# Reshaping a nanobody interface against RutF

The target was the bacterial FMN reductase (NADH) RutF: MRLQTEFRNAMAKMGSAVSVITTDGPAGKYGFTASAVCSVTDQPPTLLVCMNRNSFANPHFKLNGTLCVNVLSGNHRDLSGIFASATLRSEQRFIHDSWQVLASGAPVLNSAIANFDCTIHEFHEVGSHTVFYCQVQAVRISESTCGLIYFNRRYHDLDG

The starting design was a nanobody: DVQLVESGGGLVQAGGSLRLSCAASGFTLSDYNMYWGRQAPGKGREWVSGIVSSGDETAYASSVKGRFTISRDNAKNTLYLQMNNLKPEDTALYYCAKGNFPRIYFSKRGIFDYWGQGTQVTVSS

Modelled complex:
């Protein structure tokens, strides 16, 4: 078995929160489903997001310079699929829920369990992916404690 | 001093083509995201196209996709917009803009540092 396959299989064992990552700005409104989100530091509040370089939306994120991390709940399995779909146009994805804007202009999912509204400080290309380093400008936190986890290539509800 | 000087506008019949140029000085064009915008009479400013600082990644407004092509010449420090199959709706003042990304100085109004004065494009029926 090649190392790439072993790597993907091992990574599937690391449970991760599922988020929808959104942007809006001069290059338009886009979003995608991701689990590759990590806290970097709180001085200043900074996170990273990894995005496939071949995604149609990738240059739009770079040109907008903003993103929001919208952390999903167990009730968002359908939304997760919508923002992971290769066939839906960007505008069609956003009609499936309610959104607002905070500081950056990126769409903020009202129903998310948490939102991190960010500016993209820098990015680096690593193989097939872009790593975005994002400075957090605003945060929302929901009272909901039902999370959505991706583990072993399946979705799981996590009760808080 | 950062300067952006657009040229290549003019009057053209519908279906025609124009190539706009944006000569940049005071900075290395390839270090920054670069953008084309336009403003039609009586309307707000509209984003047209952008090119990411790394060089190969571009994006377009839906109204111009397939007809317009953004490009740059690093040796001449010049940004271009090739406009084909022009329509009366494309009539506008076209301007280029320098971004501050990837070295973000986020401002209240976005990511743009500087704007050119623009070049007029008029498309007749």
């Amino acid at each position: 078995m090649r190392l790439q396959t072993e790597f993907r299989n091992a990574m599937a064992k690391m449970g991760s929160a599922v988020s929808v990552i959104t942007t809006d700005g001069p290059a338009g409104k886009y979003g995608f489903t991701a689990s590759a989100v990590c806290s970097v530091t709180d001085q200043p509040p900074t996170l990273l997001v990894c995005m496939n370089r071949n995604s149609f939306a990738n240059p739009h994120f770079k040109l907008n310079g903003t993103l929001c991390v919208n952390v999903l709940s167990g009730n968002h399995r359908d939304l997760s699929g919508i923002f992971a779909s290769a066939t839906l146009r960007s505008e069609q994805r956003f009609i499936h829920d309610s959104w607002q804007v905070l500081a950056s202009g990126a769409p903020v999912l009202n129903s998310a369990i948490a939102n991190f509204d960010c500016t993209i400080h820098e990015f680096h290309e690593v193989g097939s992916h872009t790593v975005f380093y994002c400075q957090v400008q605003a945060v929302r936190i929901s009272e909901s404690t039902c999370g959505l986890i991706y583990f072993n290539r399946r979705y799981h509800d996590l009760d808080g | 001093d950062v300067q952006l000087v657009e040229s290549g506008g003019g009057l053209v019949q519908a279906g025609g083509s124009l190539r706009l140029s944006c000569a940049a000085s005071g900075f290395t064009l390839s270090d920054y995201n670069m953008y084309w915008g336009r403003q039609a009479p009586g309307k707000g400013r509209e984003w047209v196209s952008g090119i990411v600082s790394s060089g190969d990644e571009t994006a377009y407004a839906s109204s111009v996709k397939g007809r317009f092509t953004i490009s740059r010449d690093n040796a001449k420090n010049t940004l271009y917009l090739q406009m084909n199959n022009l329509k009366p709706e494309d009539t506008a003042l076209y301007y280029c803009a320098k971004g501050n990304f990837p070295r973000i100085y986020f401002s209240k109004r976005g990511i743009f540092d500087y704007w050119g004065q623009g070049t007029q494009v008029t498309v007749s029926s």

Every structure, gain and loss described here was computed rather than measured. Numbering is sequential along each chain, and residues are the nanobody's unless assigned to the target.

The nanobody sat against a target helix. In CDR1, Asn33 and Tyr35 hydrogen-bonded to the backbones of target Lys62 and Leu63, respectively, and both packed against that leucine. In CDR2, Val52 and Ala59 rested on the helix, while Glu57 formed a salt bridge with target Lys62. Framework Trp47 covered target Pro26 and Ala27.

## The helix contacts and CDR3

The first design combined V52I, at a valine touching target Pro59, Lys62 and Leu63, with F101T, at a CDR3 position without a steady partner. Predicted affinity decreased, and no reliable pose emerged. Isoleucine may have crowded the helix, but the mutations were not separated.

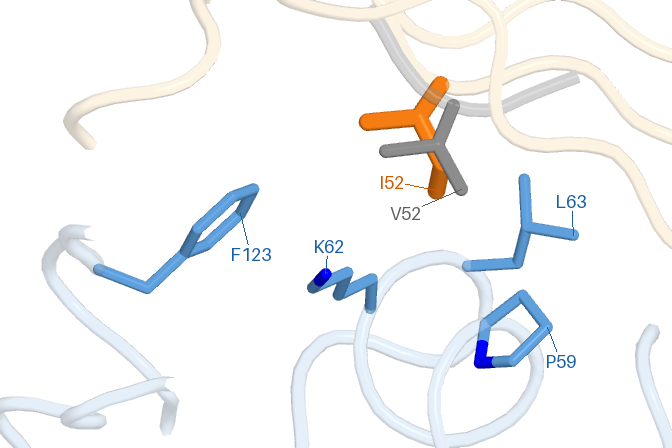
V52I is shown with the old side chain in gray, the new one in orange, and target Pro59, Lys62 and Leu63 in blue. Here and below, any dashes link polar atoms that lie close in one sampled model; the text counts only contacts that most of the models share.

Y105R and D113L replaced CDR3 residues that lacked steady contacts. The pair was predicted to be advantageous and became the running best. The pose shifted: Leu113 packed against target Pro26, Trp47 reached target His60, and Arg105 grazed target His121. Leucine plausibly suited the nonpolar proline ring better than aspartate, though either mutation could have contributed.

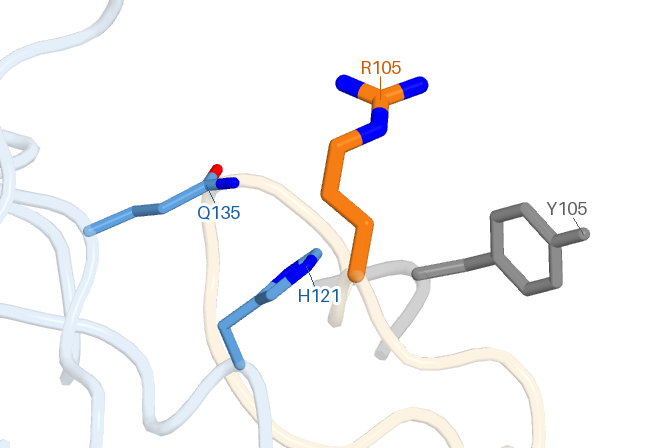
Y105R is shown near target His121 and Gln135, with the old binder laid onto the new pose.

Next came Y35W, A59N, I104S and I111L. Tyr35 had touched target Pro26 and Leu63, Ala59 target Pro59 and His60, and Ile111 target Pro26 and Asn64; Ile104 had skimmed the strand around target His121. The predicted loss was large, and the binder could not be confidently placed. Losing the tyrosine hydroxyl was one possible cause.

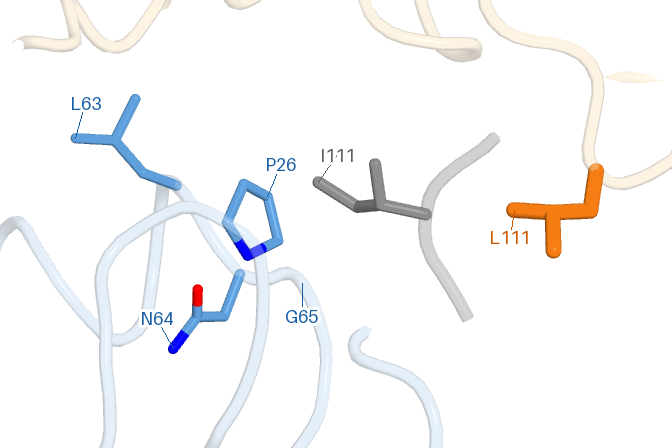
I111L is shown beside target Pro26, Leu63 and Asn64.

I104V and I111L made conservative changes to the same isoleucines, near target His121 and Pro26 respectively. This design scored far below the running best and had no dependable pose. Because Ile111 was the more closely packed, leucine's different branching was the likelier problem.

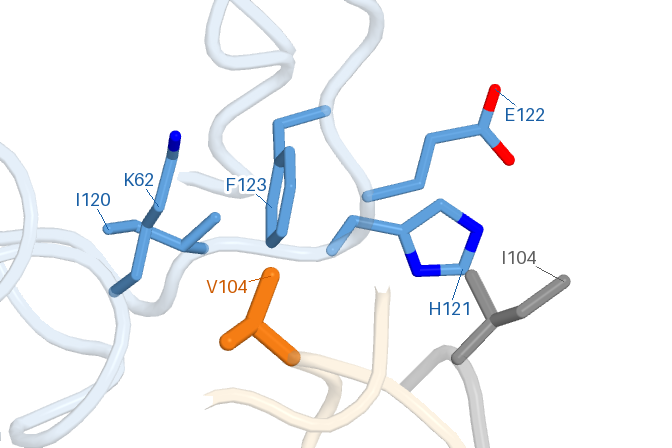
I104V is shown near target Ile120, His121 and Glu122.

E57F, F106S, R109Q and L113E were tried together. Glu57 had paired with target Lys62, Phe106 had covered target Gly65, Thr119 and Ile120, Arg109 had brushed target Ala103 and Ser104, and Leu113 had met target Pro26. A much weaker binder was expected, with no convincing pose. Removing the salt bridge and placing a charge beside proline may both have hurt.

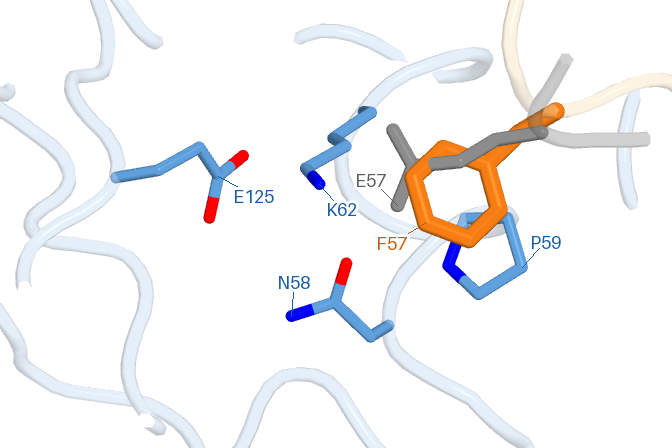
E57F is shown near target Lys62 and Glu125.

## Around target Lys62 and Leu63

Y35F and A59V altered the residues facing target Leu63 and His60, while R105K and G110A changed light contacts near target His121 and Thr66. The combination was predicted to be damaging. Phe35 kept its packing but lost the hydrogen bond to target Leu63, and Ile111 left target Asn64. New contacts from Asn33 and Val59 to target Leu63 apparently did not compensate.

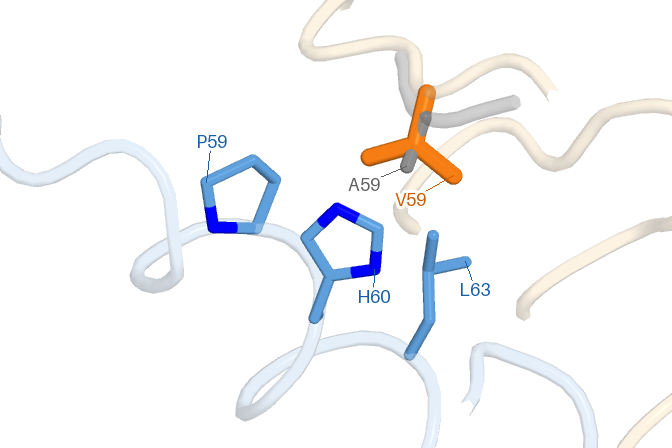
A59V is shown beside target Pro59, His60 and Leu63.

Y35R, G50F, I51T and L113D changed the hydrogen-bonding tyrosine, two residues grazing target Leu63, and the leucine on target Pro26. Predicted affinity fell sharply, leaving the pose uncertain. Charges probably suited this nonpolar patch poorly, and phenylalanine may not have fitted in glycine's space.

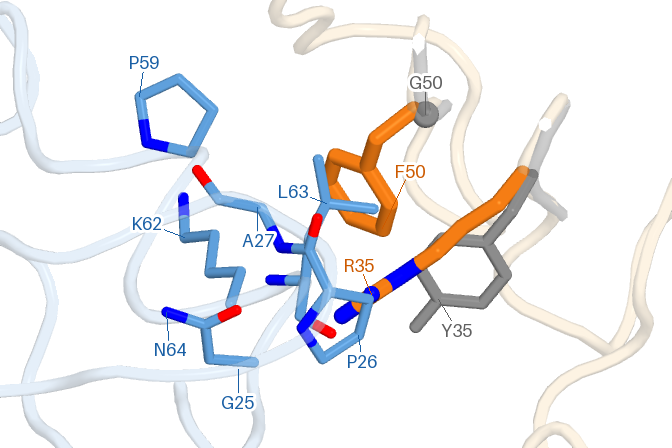
Y35R and G50F are shown around target Pro26, Lys62 and Leu63.

V52I enlarged the valine against target Lys62 and Leu63, and E57D shortened that lysine's acidic partner. The design scored below the running best. Ile52 kept the valine's contacts, while Asp57 retained the salt bridge without the packing. Binder Lys65 gained target Phe56, but Ile111 lost target Asn64, suggesting a subtly poorer fit.

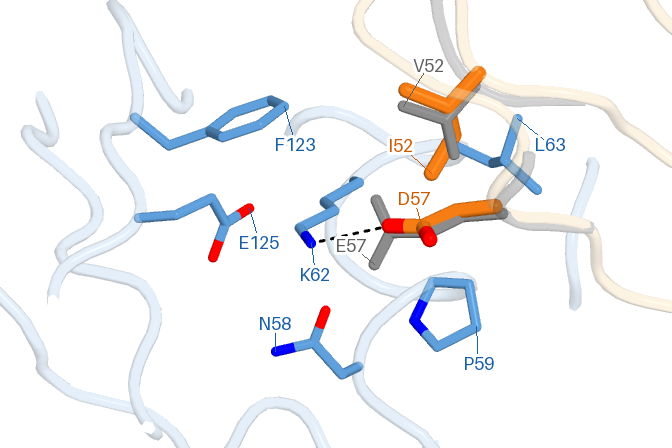
E57D and V52I are shown near target Lys62, Leu63 and Glu125.

N33W, V52W and F106W put tryptophans at two positions touching target Lys62 and Leu63 and one against target Ile120. Alongside them, K108M replaced a lysine brushing target Gln137. A large predicted loss followed, without a reliable pose. The added bulk may have exceeded the available room.

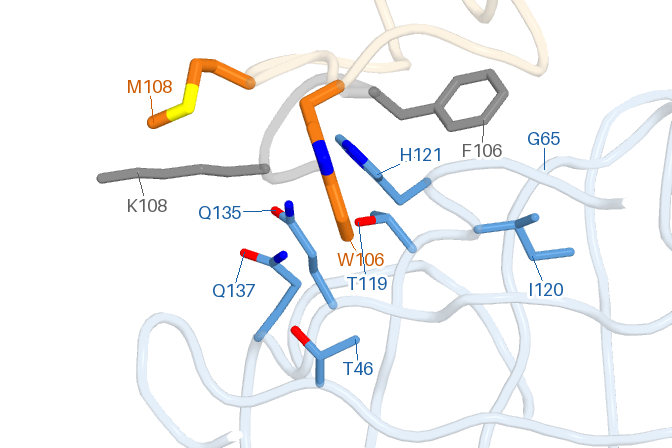
F106W and K108M are shown near target Thr119, Ile120 and Gln137.

N33Q lengthened the amide bonded to the backbone of target Lys62, while I104V trimmed a marginal contact near target His121. The pair was predicted to be very damaging, and no pose was trustworthy. Hydrogen bonds depend on geometry, so glutamine's extra methylene may have misplaced the amide.

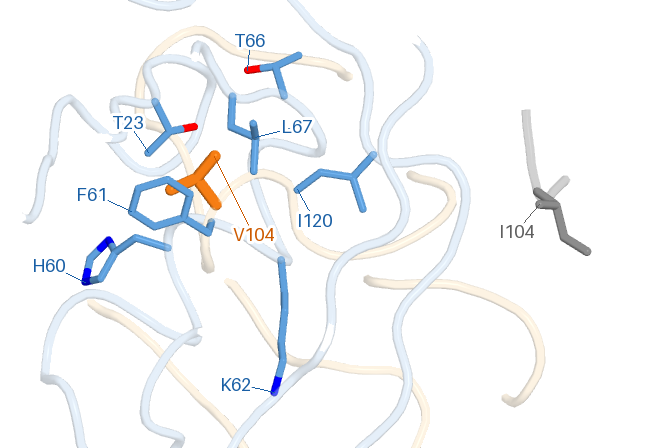
I104V is shown with target Lys62, Thr66 and Ile120.

## CDR3 and the surface around target Asn64

E57D, at the salt bridge to target Lys62, was combined with F106A, K108P and I111Q. Phe106 had packed around target Ile120, Lys108 had grazed target Gln137, and Ile111 had touched target Pro26 and Asn64. Predicted affinity increased, making this the running best. Pro108 packed against target Gln137, and Gln111 formed a backbone-to-backbone hydrogen bond with target Asn64. Asp57 kept the bridge, while Ala106 had no steady partner. Proline may have favored a better-fitting loop shape, though no mutation was isolated.

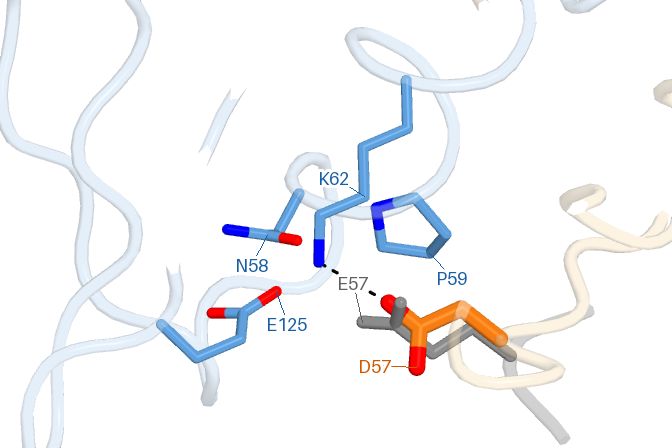
E57D is shown beside target Pro59, Lys62 and Glu125.

Y35F, A59Y, R105N and G110T followed. Tyr35 had bonded to target Leu63, Ala59 and Arg105 had packed against target His60 and His121 respectively, and Gly110 had skimmed the surface around target Gly65. The design scored far below the running best and lacked a credible pose. The missing hydroxyl, or crowding at positions 59 and 110, could have been responsible.

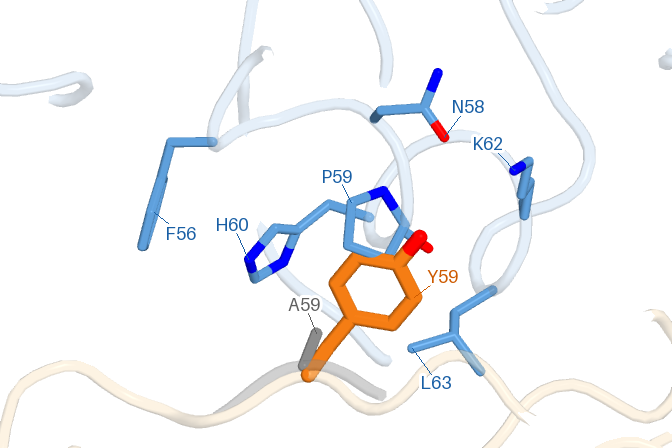
A59Y is shown near target Phe56, Pro59 and His60.

D57I and Q111L replaced the partners of target Lys62 and Asn64, while S107Y and R109F changed residues lightly touching target Thr119. Predicted affinity dropped steeply, and the binder's placement was unclear. Isoleucine could not form the salt bridge, and leucine again may have fitted poorly at position 111.

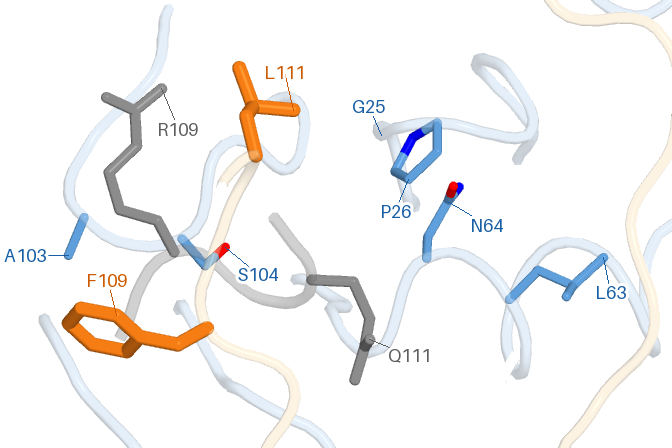
R109F and Q111L are shown near target Pro26, Asn64 and Ser104.

I104A changed a residue without steady contacts, while R105V, P108R and Q111P replaced the partners of target His121, Gln137 and Asn64. This was expected to be a far weaker binder. Those interactions disappeared, and Pro111 met target Pro26 while Tyr35 and Leu113 lost it. Proline restricts the backbone and lacks an amide hydrogen, so moving it within CDR3 may have distorted the loop.

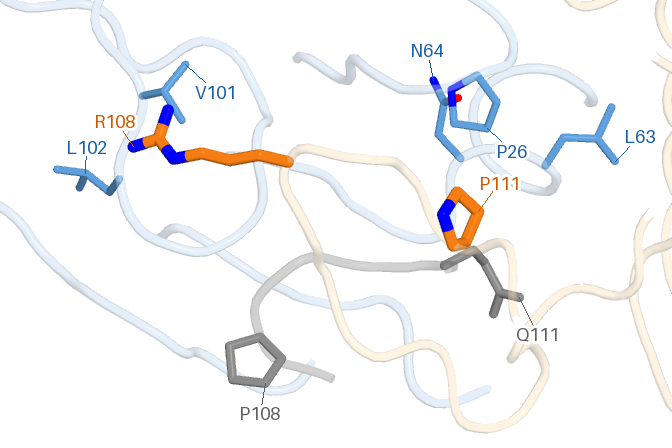
P108R and Q111P are shown with target Pro26, Leu63 and Asn64.

## The charged edges of the interface

D57E restored glutamate opposite target Lys62, accompanied by G55S, F101N and I104V at positions without steady contacts. The predicted gain was large, and this became the running best. Glu57 added packing to its salt bridge. The other new residues still lacked steady partners, but unchanged Pro102 now packed against target His121, and Arg103 formed a salt bridge with target Glu122. Neighboring mutations may have repositioned that stretch of CDR3. I104V, previously seen in losing combinations, was evidently tolerated in this model.

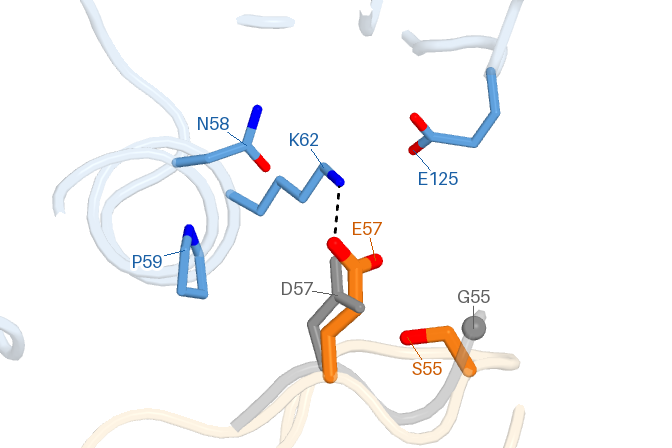
D57E and G55S are shown near target Asn58, Lys62 and Glu125.

Y35W and E57D changed the partners of target Leu63 and Lys62, while T58Y and P108F enlarged residues grazing target Pro59 and Gln137. The set was predicted to be strongly damaging. In a shifted pose, Trp35 kept target Pro26 but lost target Leu63 entirely, and Pro102 left target His121. Tryptophan probably could not reproduce tyrosine's hydrogen-bond geometry.

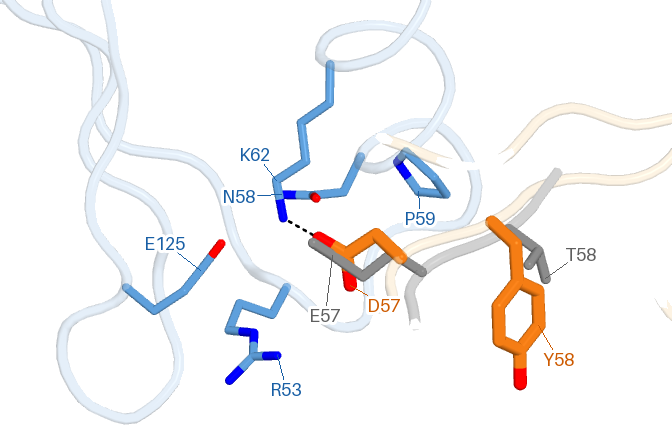
E57D and T58Y are shown near target Arg53, Pro59 and Lys62.

E57D and R103G altered the residues bridging to target Lys62 and Glu122. Predicted affinity decreased greatly. Asp57 kept its contacts, and Gly103 gained a backbone hydrogen bond with target His121, but the arginine's salt bridge and Pro102's packing vanished. Since Asp57 had appeared in an earlier gain, losing arginine was the likelier cause.

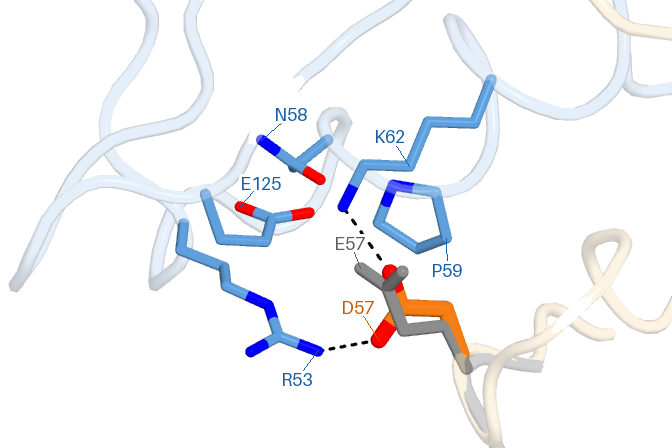
E57D is shown with target Asn58, Lys62 and Glu125.

## The whole interface

The best design carried G55S, F101N, I104V, Y105R, F106A, K108P, I111Q and D113L. It scored far above the start and had a confidently modelled interface.

Its sequence was: DVQLVESGGGLVQAGGSLRLSCAASGFTLSDYNMYWGRQAPGKGREWVSGIVSSSDETAYASSVKGRFTISRDNAKNTLYLQMNNLKPEDTALYYCAKGNNPRVRASPRGQFLYWGQGTQVTVSS

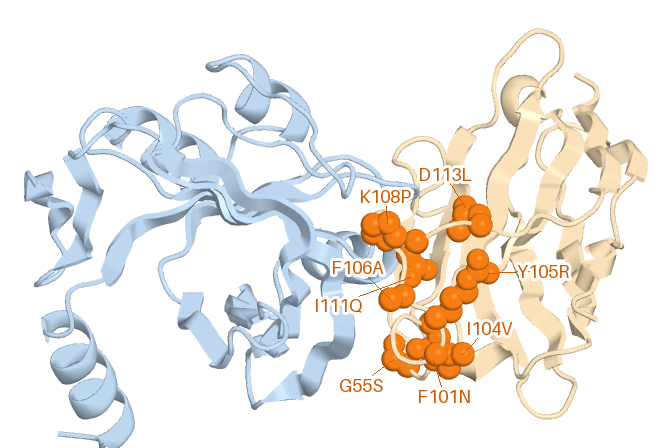
The final complex is shown with the target in pale blue, the binder in pale orange, and side chains differing from the start as orange spheres.

The predictions favored keeping the original grip on the helix: Asn33 and Tyr35 hydrogen-bonding to the target backbone, compact Val52 and Ala59, and an acid at position 57 facing target Lys62, with glutamate packing more consistently than aspartate. They also favored nonpolar Trp47 and Leu113 against target Pro26, and a CDR3 presenting Gln111 to target Asn64, Pro102 to target His121 and positively charged Arg103 to target Glu122.

Predicted losses accompanied any replacement of Tyr35, larger residues at 33, 52 or 59, hydrophobic residues at 57, glycine at 103, leucine or proline at 111, and acids at 113. Because mutations always came in groups, these were patterns to avoid rather than isolated effects.